# A minibinder against glycerol dehydratase

The binder covers a largely hydrophobic surface on glycerol dehydratase from unclassified Bacillota. Two stretches of the target form it: a strand running into a loop rich in leucine and aromatic residues, and the end of a helix with the loop that follows, where backbone groups are available for hydrogen bonds.

Target sequence: MKENLAIYIYFENKITNKSLIDLITYGIEEEGIPYHFIGDDCSDYKELATMASNESQLDVGIGLDESGNICLHHSKLPDQYFLFPSKHHNDQKKLRDIGINGARLVKGIPFIVE

Starting binder, 92 residues: MVSIREALRRLRRLIEVVENGEGSIEEILEEAREILDQIRRLRPRVRSVNLYLQYLQYIIYEAKEEEDEEEAREMLKEALSILYKALEEFAQ

Co-folded model of the target and the binder:
């Protein structure tokens, strides 16, 4: 199947506030890109983003841990080059913006900043 | 007016400024923004170049918020350097 033609969101299985995932998907949906989310036991949001980007045929992944730490990654960026790391799950605008910028990363167009 | 060769020369000069500890962060960020806009106006159709343009855009905004000037310089140097290499390969 070609289900890998999507942005992947890898989230830590222990996460209790799944509304964080919804906020991210709202941003992706606004830009019209397909997405999948996968639970994983890994607790490192940067490793989650790396795994997601490697699974995605669009090369774009988002990692989200149980604490709401999140980042965006592209599999063609060097391993230490994460985008938009955010350390705190209560900033709804940042979560939605990461979804938007994930889709923009796929499209190759300028990010929204601020 | 823009050519890829001119953008490469401008990038190399800015990388040297950053490496030598010259210029203010504000001056470096302004020049980086101008180079970014210059290359975007060329509308490159190479994925690596466009990815690294996006990364540079991100780094410019992050470096503006970075309180540690040495860290800001390192972030900018790295982003400019990978863009330079990708653009140099495209110019071949």

All structures and binding outcomes here are computed predictions, not measurements.

Helix 3 of the binder supplies most of the starting interface through Leu51, Tyr52, Gln54, Tyr55, Gln57, Tyr58 and Tyr61. It is flanked by Arg40 on helix 2 and by Glu78 and Ile82 on helix 4. Each trial makes substitutions in the best binder so far, called the reference, and is compared with it.

## Trial 1: L51Q

Binder Leu51, on helix 3, rests against target His74, Lys76 and Leu77. With glutamine there, predicted binding is about the same, and the starting design remains the reference.

Gln51 keeps target His74 and Lys76 but loses Leu77. Elsewhere, binder Arg43 and Tyr52 gain hydrogen bonds to the target backbone, while binder Glu78 loses its bond to target Tyr81. These gains and losses may cancel.

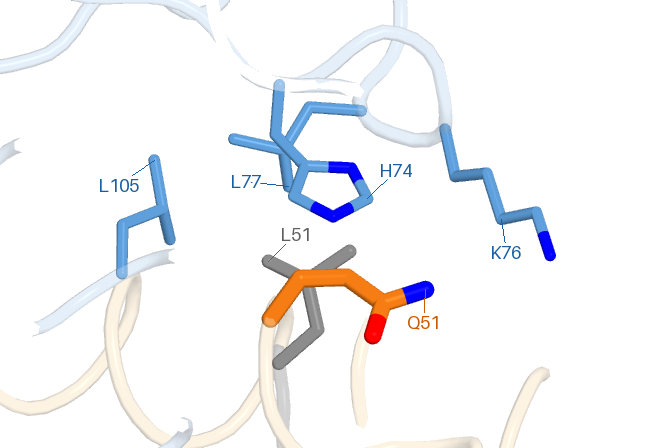
L51Q near target His74, Lys76, Leu77 and Leu105, with the old side chain in gray, the new one in orange and target residues in blue. The close-ups each come from a single predicted structure, whose polar contacts are dashed; the text counts only contacts that most of the models share.

## Trial 2: L51E/E78K

Binder Leu51, beside target His74, Lys76 and Leu77, becomes glutamate, and Glu78 on helix 4, hydrogen-bonded to target Tyr81, becomes lysine. The pair is predicted to bind far worse.

Glu51 forms a hydrogen bond with target His74 but leaves Lys76 and Leu77, and binder Lys78 touches target Tyr81 without bonding to it. Placing a charge at a partly hydrophobic site is plausibly costly, though either substitution could be responsible.

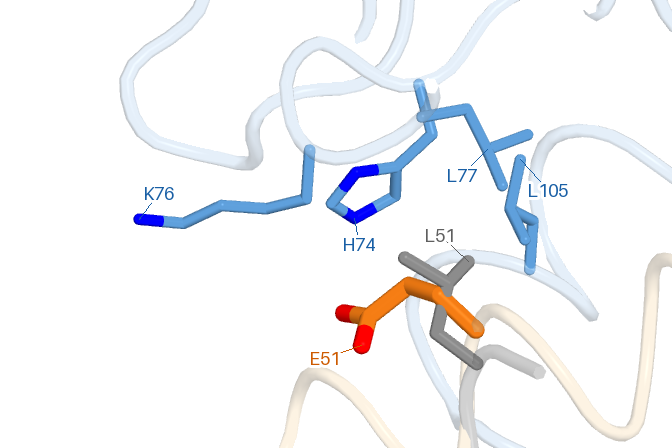
L51E with target His74, Lys76, Leu77 and Leu105.

## Trial 3: Q57V/I82W

On helix 3, binder Gln57 lies against target Pro110 and Phe111 and hydrogen-bonds to the Phe111 backbone. On helix 4, Ile82 touches target Tyr81. The variant with valine and tryptophan comes out behind in the prediction.

Trp82 contacts target Pro78 and hydrogen-bonds to Tyr81, whereas Val57 has no lasting contact with the target. Valine's side chain cannot form a hydrogen bond, and that loss may outweigh what tryptophan adds.

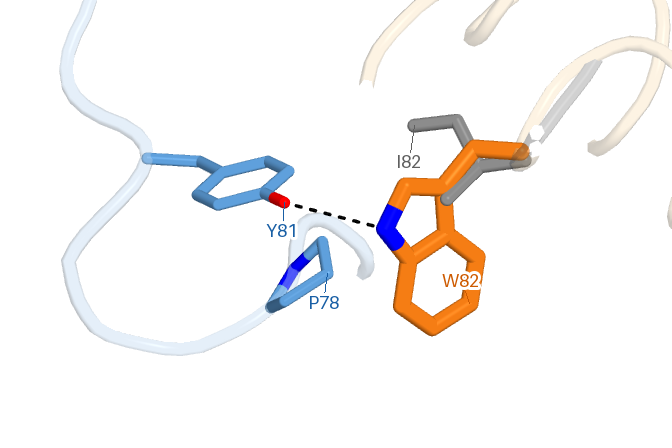
I82W beside target Pro78 and Tyr81.

## Trial 4: Q54R/Y58F

Binder Gln54, on helix 3, hydrogen-bonds to the backbone of target Arg104 and Ile109. One turn along, Tyr58 sits against target Leu83, Phe84 and Phe111. Substituting both is predicted to weaken binding greatly.

Phe58 retains the tyrosine's contacts and adds target Pro85. Arg54 still touches target Leu105, Gly108 and Phe111, but both backbone bonds are gone. That makes arginine the likelier cause, although this pair does not isolate it.

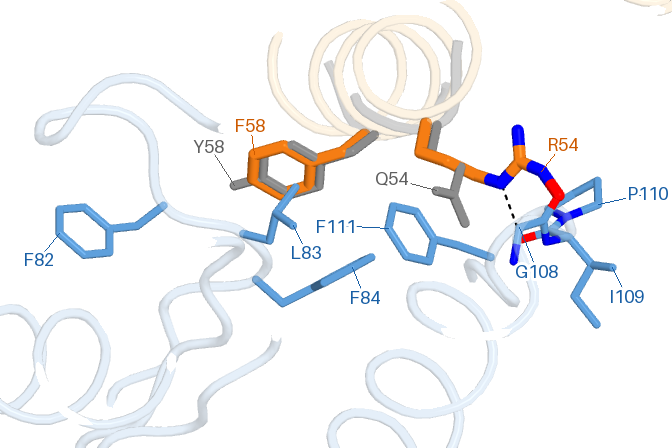
Q54R/Y58F among target Leu83, Phe84, Gly108, Ile109 and Phe111.

## Trial 5: L51V/Y55K

Binder Leu51 and Tyr55, a turn apart on helix 3, share target Leu77, and Tyr55 also covers target Tyr81 and Leu83. With valine and lysine in their places, the design comes out far behind in the prediction.

The binder cannot be placed reliably on the target, so there are no contacts to interpret. A shorter side chain combined with a charge facing hydrophobic residues is one possible cause.

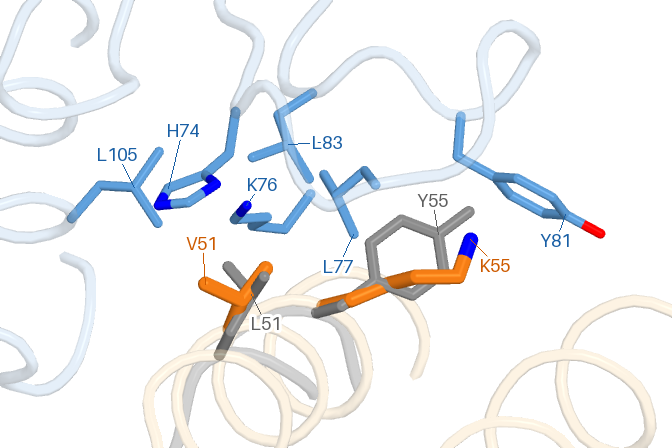
L51V/Y55K with target His74, Lys76, Leu77, Tyr81 and Leu83.

## Trial 6: Q54K/Q57L

Lysine and leucine replace the binder glutamines that bond to the backbone of target Arg104, Ile109 and Phe111. This is predicted to diminish binding sharply.

The modelled arrangement of the complex is too uncertain to describe. Removing both amides probably deprives helix 3 of its hold on the target backbone, but their separate shares are unknown.

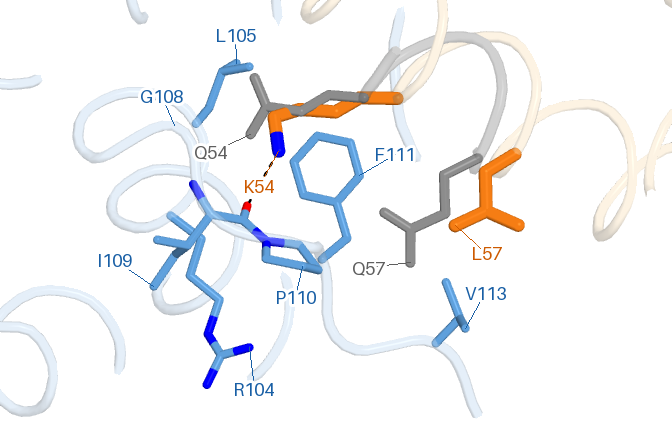
Q54K/Q57L with target Arg104, Ile109, Pro110 and Phe111.

## Trial 7: Q57M

Binder Gln57, which touches target Pro110 and bonds to the Phe111 backbone, now changes alone. The methionine variant is predicted to bind worse.

Met57 keeps only target Pro110, and binder Arg40 loses its contact with that proline. Methionine has similar reach to glutamine but no amide, suggesting that the hydrogen bond matters here. The valine in trial 3 fits this reading.

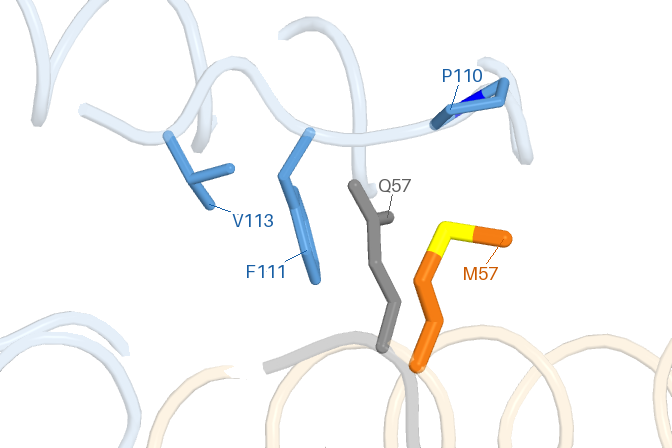
Q57M next to target Pro110, Phe111 and Val113.

## Trial 8: L51E/Y61N

These binder positions lie at opposite ends of the helix 3 contact face, Leu51 on target His74, Lys76 and Leu77, and Tyr61 on target Val113. Glutamate and asparagine together are predicted to weaken binding severely.

The binder docks differently: Glu51 now meets target Gly108 and Phe111 and bonds to the Ile109 backbone, while Asn61 has no stable partner. Both designs containing Glu51 fare poorly, which hints that its charge is unwelcome, but each carries a second substitution.

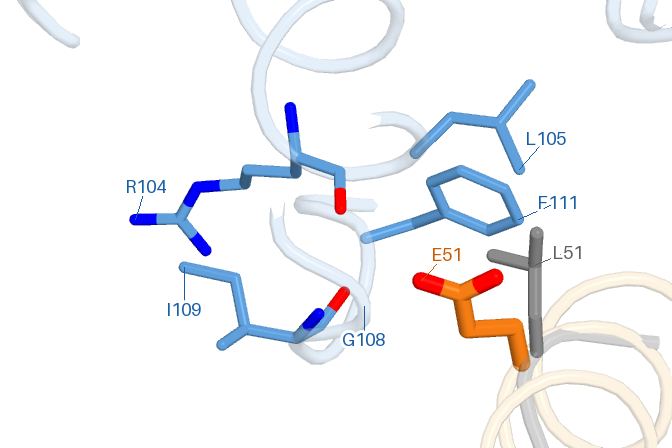
L51E near target Gly108, Ile109 and Phe111, with the old binder superimposed on the new pose.

## Trial 9: Q54E

Binder Gln54, bonded to the backbone of target Arg104 and Ile109, becomes glutamate, which has nearly the same shape. The variant comes out far behind in the prediction.

Glu54 touches only target Phe111. Its backbone bonds disappear, as does the one from binder Gln57. Glutamine can both donate and accept hydrogen bonds, whereas charged glutamate only accepts them and is costly to bury, which likely explains the loss.

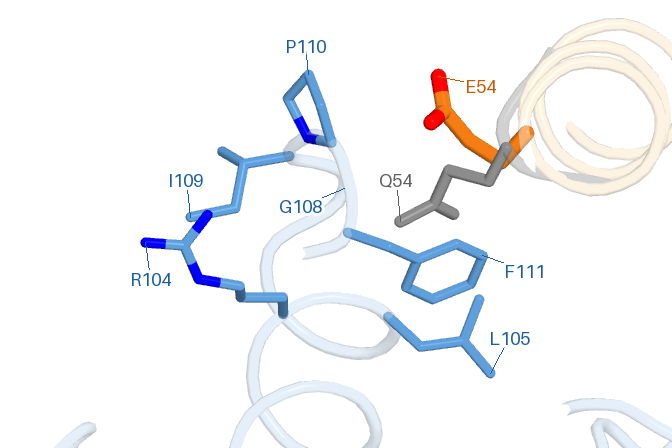
Q54E among target Arg104, Leu105, Ile109 and Phe111.

## Trial 10: Y55N/Y58A

Two binder tyrosines give way to smaller residues: Tyr55, on target Leu77, Tyr81 and Leu83, and Tyr58, on target Leu83, Phe84 and Phe111. The result is about level in the prediction, so the starting design is still the reference.

Asn55 retains target Leu77, Ala58 retains target Phe84 and Phe111, and binder Tyr61 now reaches Phe84 too. Neither removed ring appears essential, perhaps because Tyr61 partly compensates.

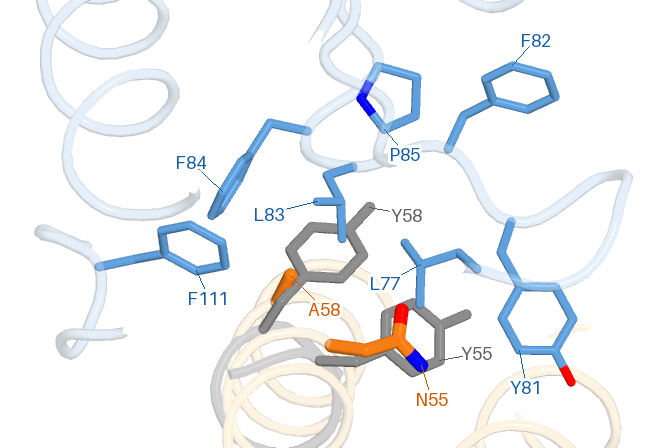
Y55N/Y58A facing target Leu77, Tyr81, Leu83, Phe84 and Phe111.

## Trial 11: R40W/Y58A

Binder Arg40, on helix 2 against target Pro110, becomes tryptophan, and Tyr58, against target Leu83, Phe84 and Phe111, becomes alanine. The pair is predicted to strengthen binding, and this design becomes the reference.

Trp40 lies on target Pro110, and aromatic rings generally pair well with proline. Ala58 keeps target Phe84 and Phe111 and may make room for binder Tyr61, which again reaches Phe84. Binder Glu78 loses its bond to target Tyr81. Neither substitution is tested alone, so the gain belongs to the pair.

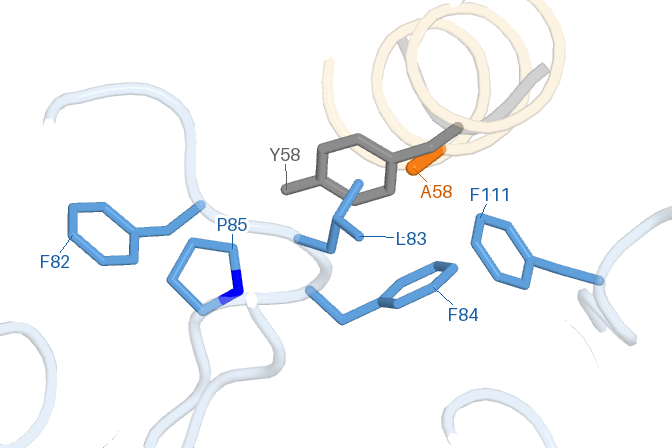
Y58A with target Leu83, Phe84, Pro85 and Phe111.

## Trial 12: R9E

Binder Arg9 sits on helix 1 and makes no persistent contact with the target. Reversing its charge leaves predicted binding essentially unchanged, and the substitution is not kept. Glu9 does not engage the target either, so the position is probably too remote to matter.

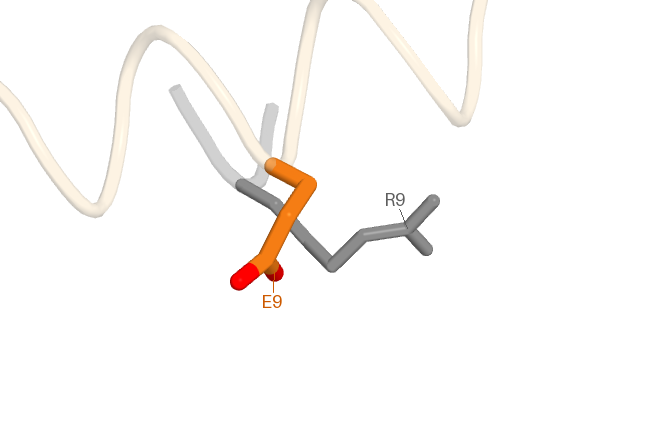
R9E, with no target residue near enough to show.

## Trial 13: K77L

Binder Lys77, on helix 4, has no regular partner on the target. The leucine variant is predicted to bind about as well as the reference, which stays in place.

The new leucine also remains off the interface, where its hydrophobicity presumably has little to offer. Binder Glu78 regains its hydrogen bond to target Tyr81 without evident benefit, suggesting that this bond contributes little.

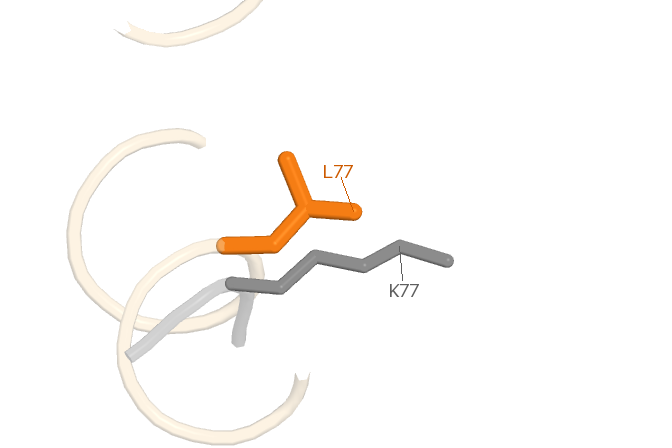
K77L, with no target residue within drawing distance.

## Trial 14: Q54R

In the reference, binder Gln54 still bonds to the backbone of target Arg104 and Ile109. Arginine, now the sole substitution, is predicted to diminish binding greatly.

Arg54 bonds to the backbone of target Leu105 instead and touches Gly108 and Phe111. Binder Gln57 trades target Pro110 for Val113. The longer, charged side chain apparently cannot reproduce the amide's geometry, which supports the suspicion from trial 4.

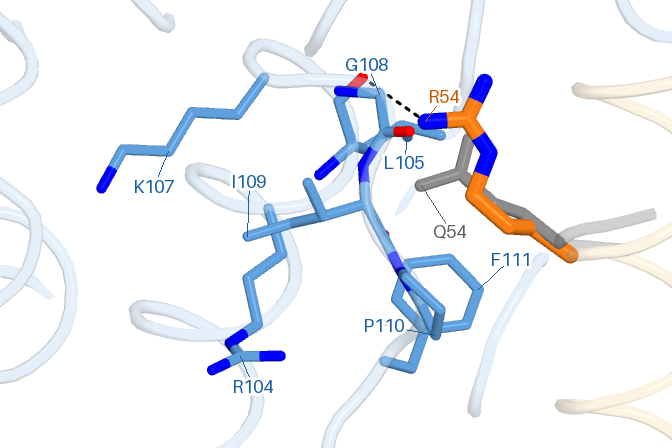
Q54R among target Arg104, Leu105, Gly108, Ile109 and Phe111.

## Trial 15: I82D

Binder Ile82, on helix 4, makes a nonpolar contact with target Tyr81. Aspartate is predicted to boost binding and joins R40W/Y58A in the reference.

Asp82 stays against target Tyr81 and adds a hydrogen bond to it, and binder Tyr52 now touches the same tyrosine. A short carboxylate suits a tyrosine hydroxyl and may let the neighbouring residues settle closer. Trp82 also bonds to this tyrosine in trial 3, but Q57V obscures its effect there.

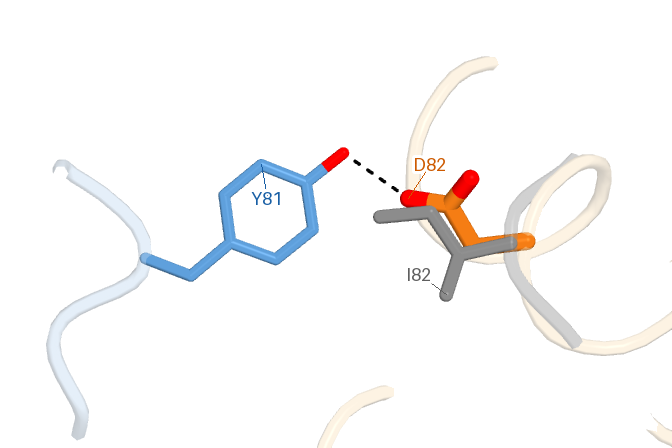
I82D beside target Tyr81.

## Trial 16: E62Q

Binder Glu62, on helix 3, rests on target Pro85. Its neutral counterpart, glutamine, comes out about even in the prediction and is not carried forward. Gln62 exchanges the proline contact for a hydrogen bond to the backbone of target Phe84, seemingly a trade of similar value.

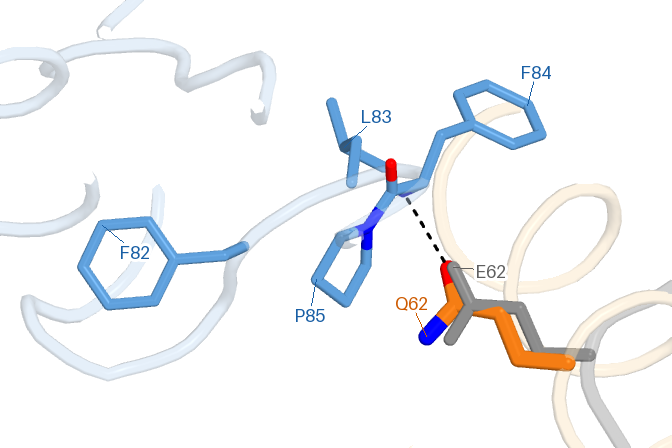
E62Q alongside target Phe82, Leu83, Phe84 and Pro85.

## Trial 17: Q54G

Glycine removes the side chain of binder Gln54, which bonds to target Arg104 and Ile109 and fits against Leu105, Gly108 and Phe111. The variant is predicted to bind worse.

Gly54 only grazes target Leu83 and Phe111. Binder Gln57 loses target Pro110, and binder Ala58 loses target Phe111. The setback is smaller than with arginine or glutamate, though the references differ, so an empty site may cost less than an ill-fitting charge.

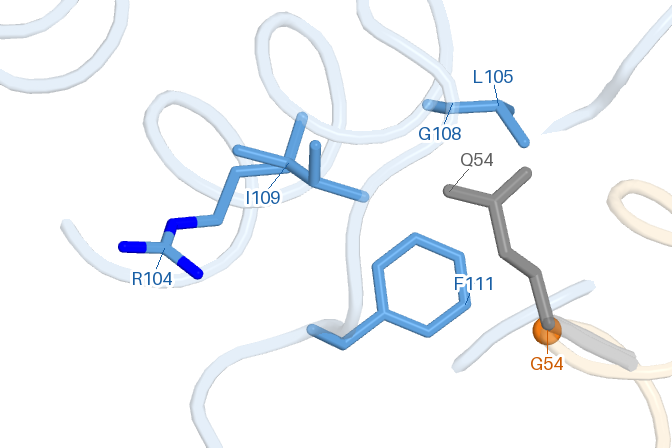
Q54G with target Arg104, Leu105, Gly108, Ile109 and Phe111.

## Trial 18: L51F

Binder Leu51, against target His74, Lys76 and Leu77, becomes the bulkier phenylalanine. This is predicted to weaken binding by a large margin, and the reference is retained.

Phe51 keeps target His74 and Leu77 and swaps Lys76 for Leu105. Binder Tyr52 and Tyr55 both lose target Tyr81, and Tyr52 also loses target Leu77. The ring may wedge this part of helix 3 away from the target loop, which the slimmer glutamine of trial 1 would avoid.

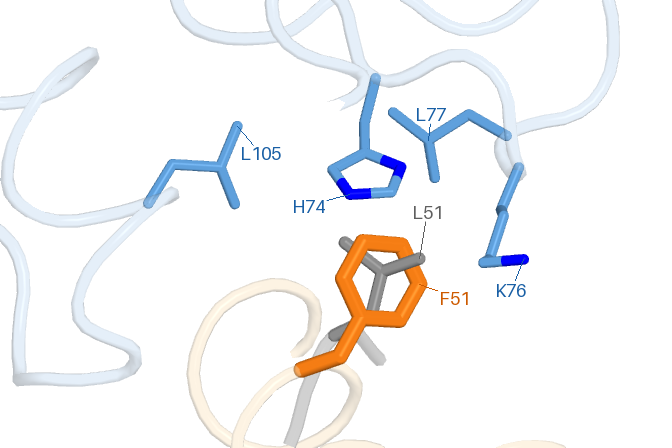
L51F near target His74, Lys76, Leu77 and Leu105.

## Final design: R40W/Y58A/I82D

The best design is the one from trial 15. It is predicted to bind far better than the start, and its interface is modelled with confidence.

Final sequence: MVSIREALRRLRRLIEVVENGEGSIEEILEEAREILDQIWRLRPRVRSVNLYLQYLQAIIYEAKEEEDEEEAREMLKEALSDLYKALEEFAQ

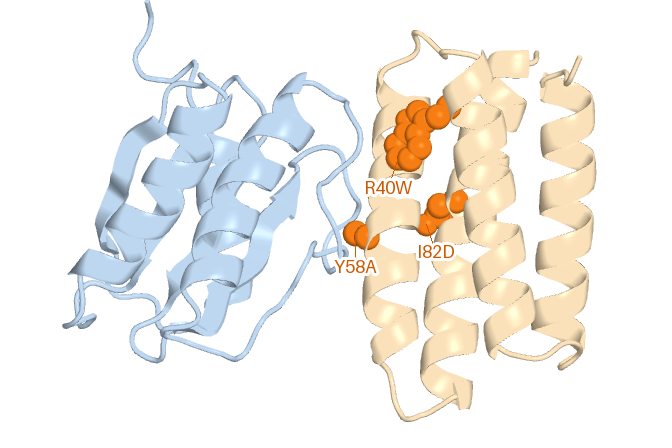
The whole final complex, with the target in pale blue, the binder in pale orange and the R40W/Y58A/I82D side chains as orange spheres.

## What this target wants from a binder

Above all, the predictions favor a helix that presents neutral amides to the target backbone. Binder Gln54 bonds to target Arg104 and Ile109, and binder Gln57 to target Phe111. Every design that replaces either comes out behind, particularly those with a charge at position 54. Hydrophobic side chains do not appear to stand in for the amide at 57.

Around these anchors, the predictions favor side chains of suitable size. Leucine at binder position 51 fits target His74, Lys76 and Leu77, and glutamine is tolerated. Phenylalanine is best avoided there, and probably glutamate too. Binder Trp40 on target Pro110 is favored together with a small Ala58, with binder Tyr61 reaching target Phe84. Position 55 accepts asparagine alongside Ala58, but the combination L51V/Y55K is strongly disfavored.

On helix 4, the predictions favor aspartate over isoleucine at binder position 82, as a hydrogen-bond partner for target Tyr81. Binder Arg47 also bonds to target His74 and the Leu105 backbone in the final model, though no trial tests its value. The substitutions tried at binder positions 9, 62 and 77 make little predicted difference.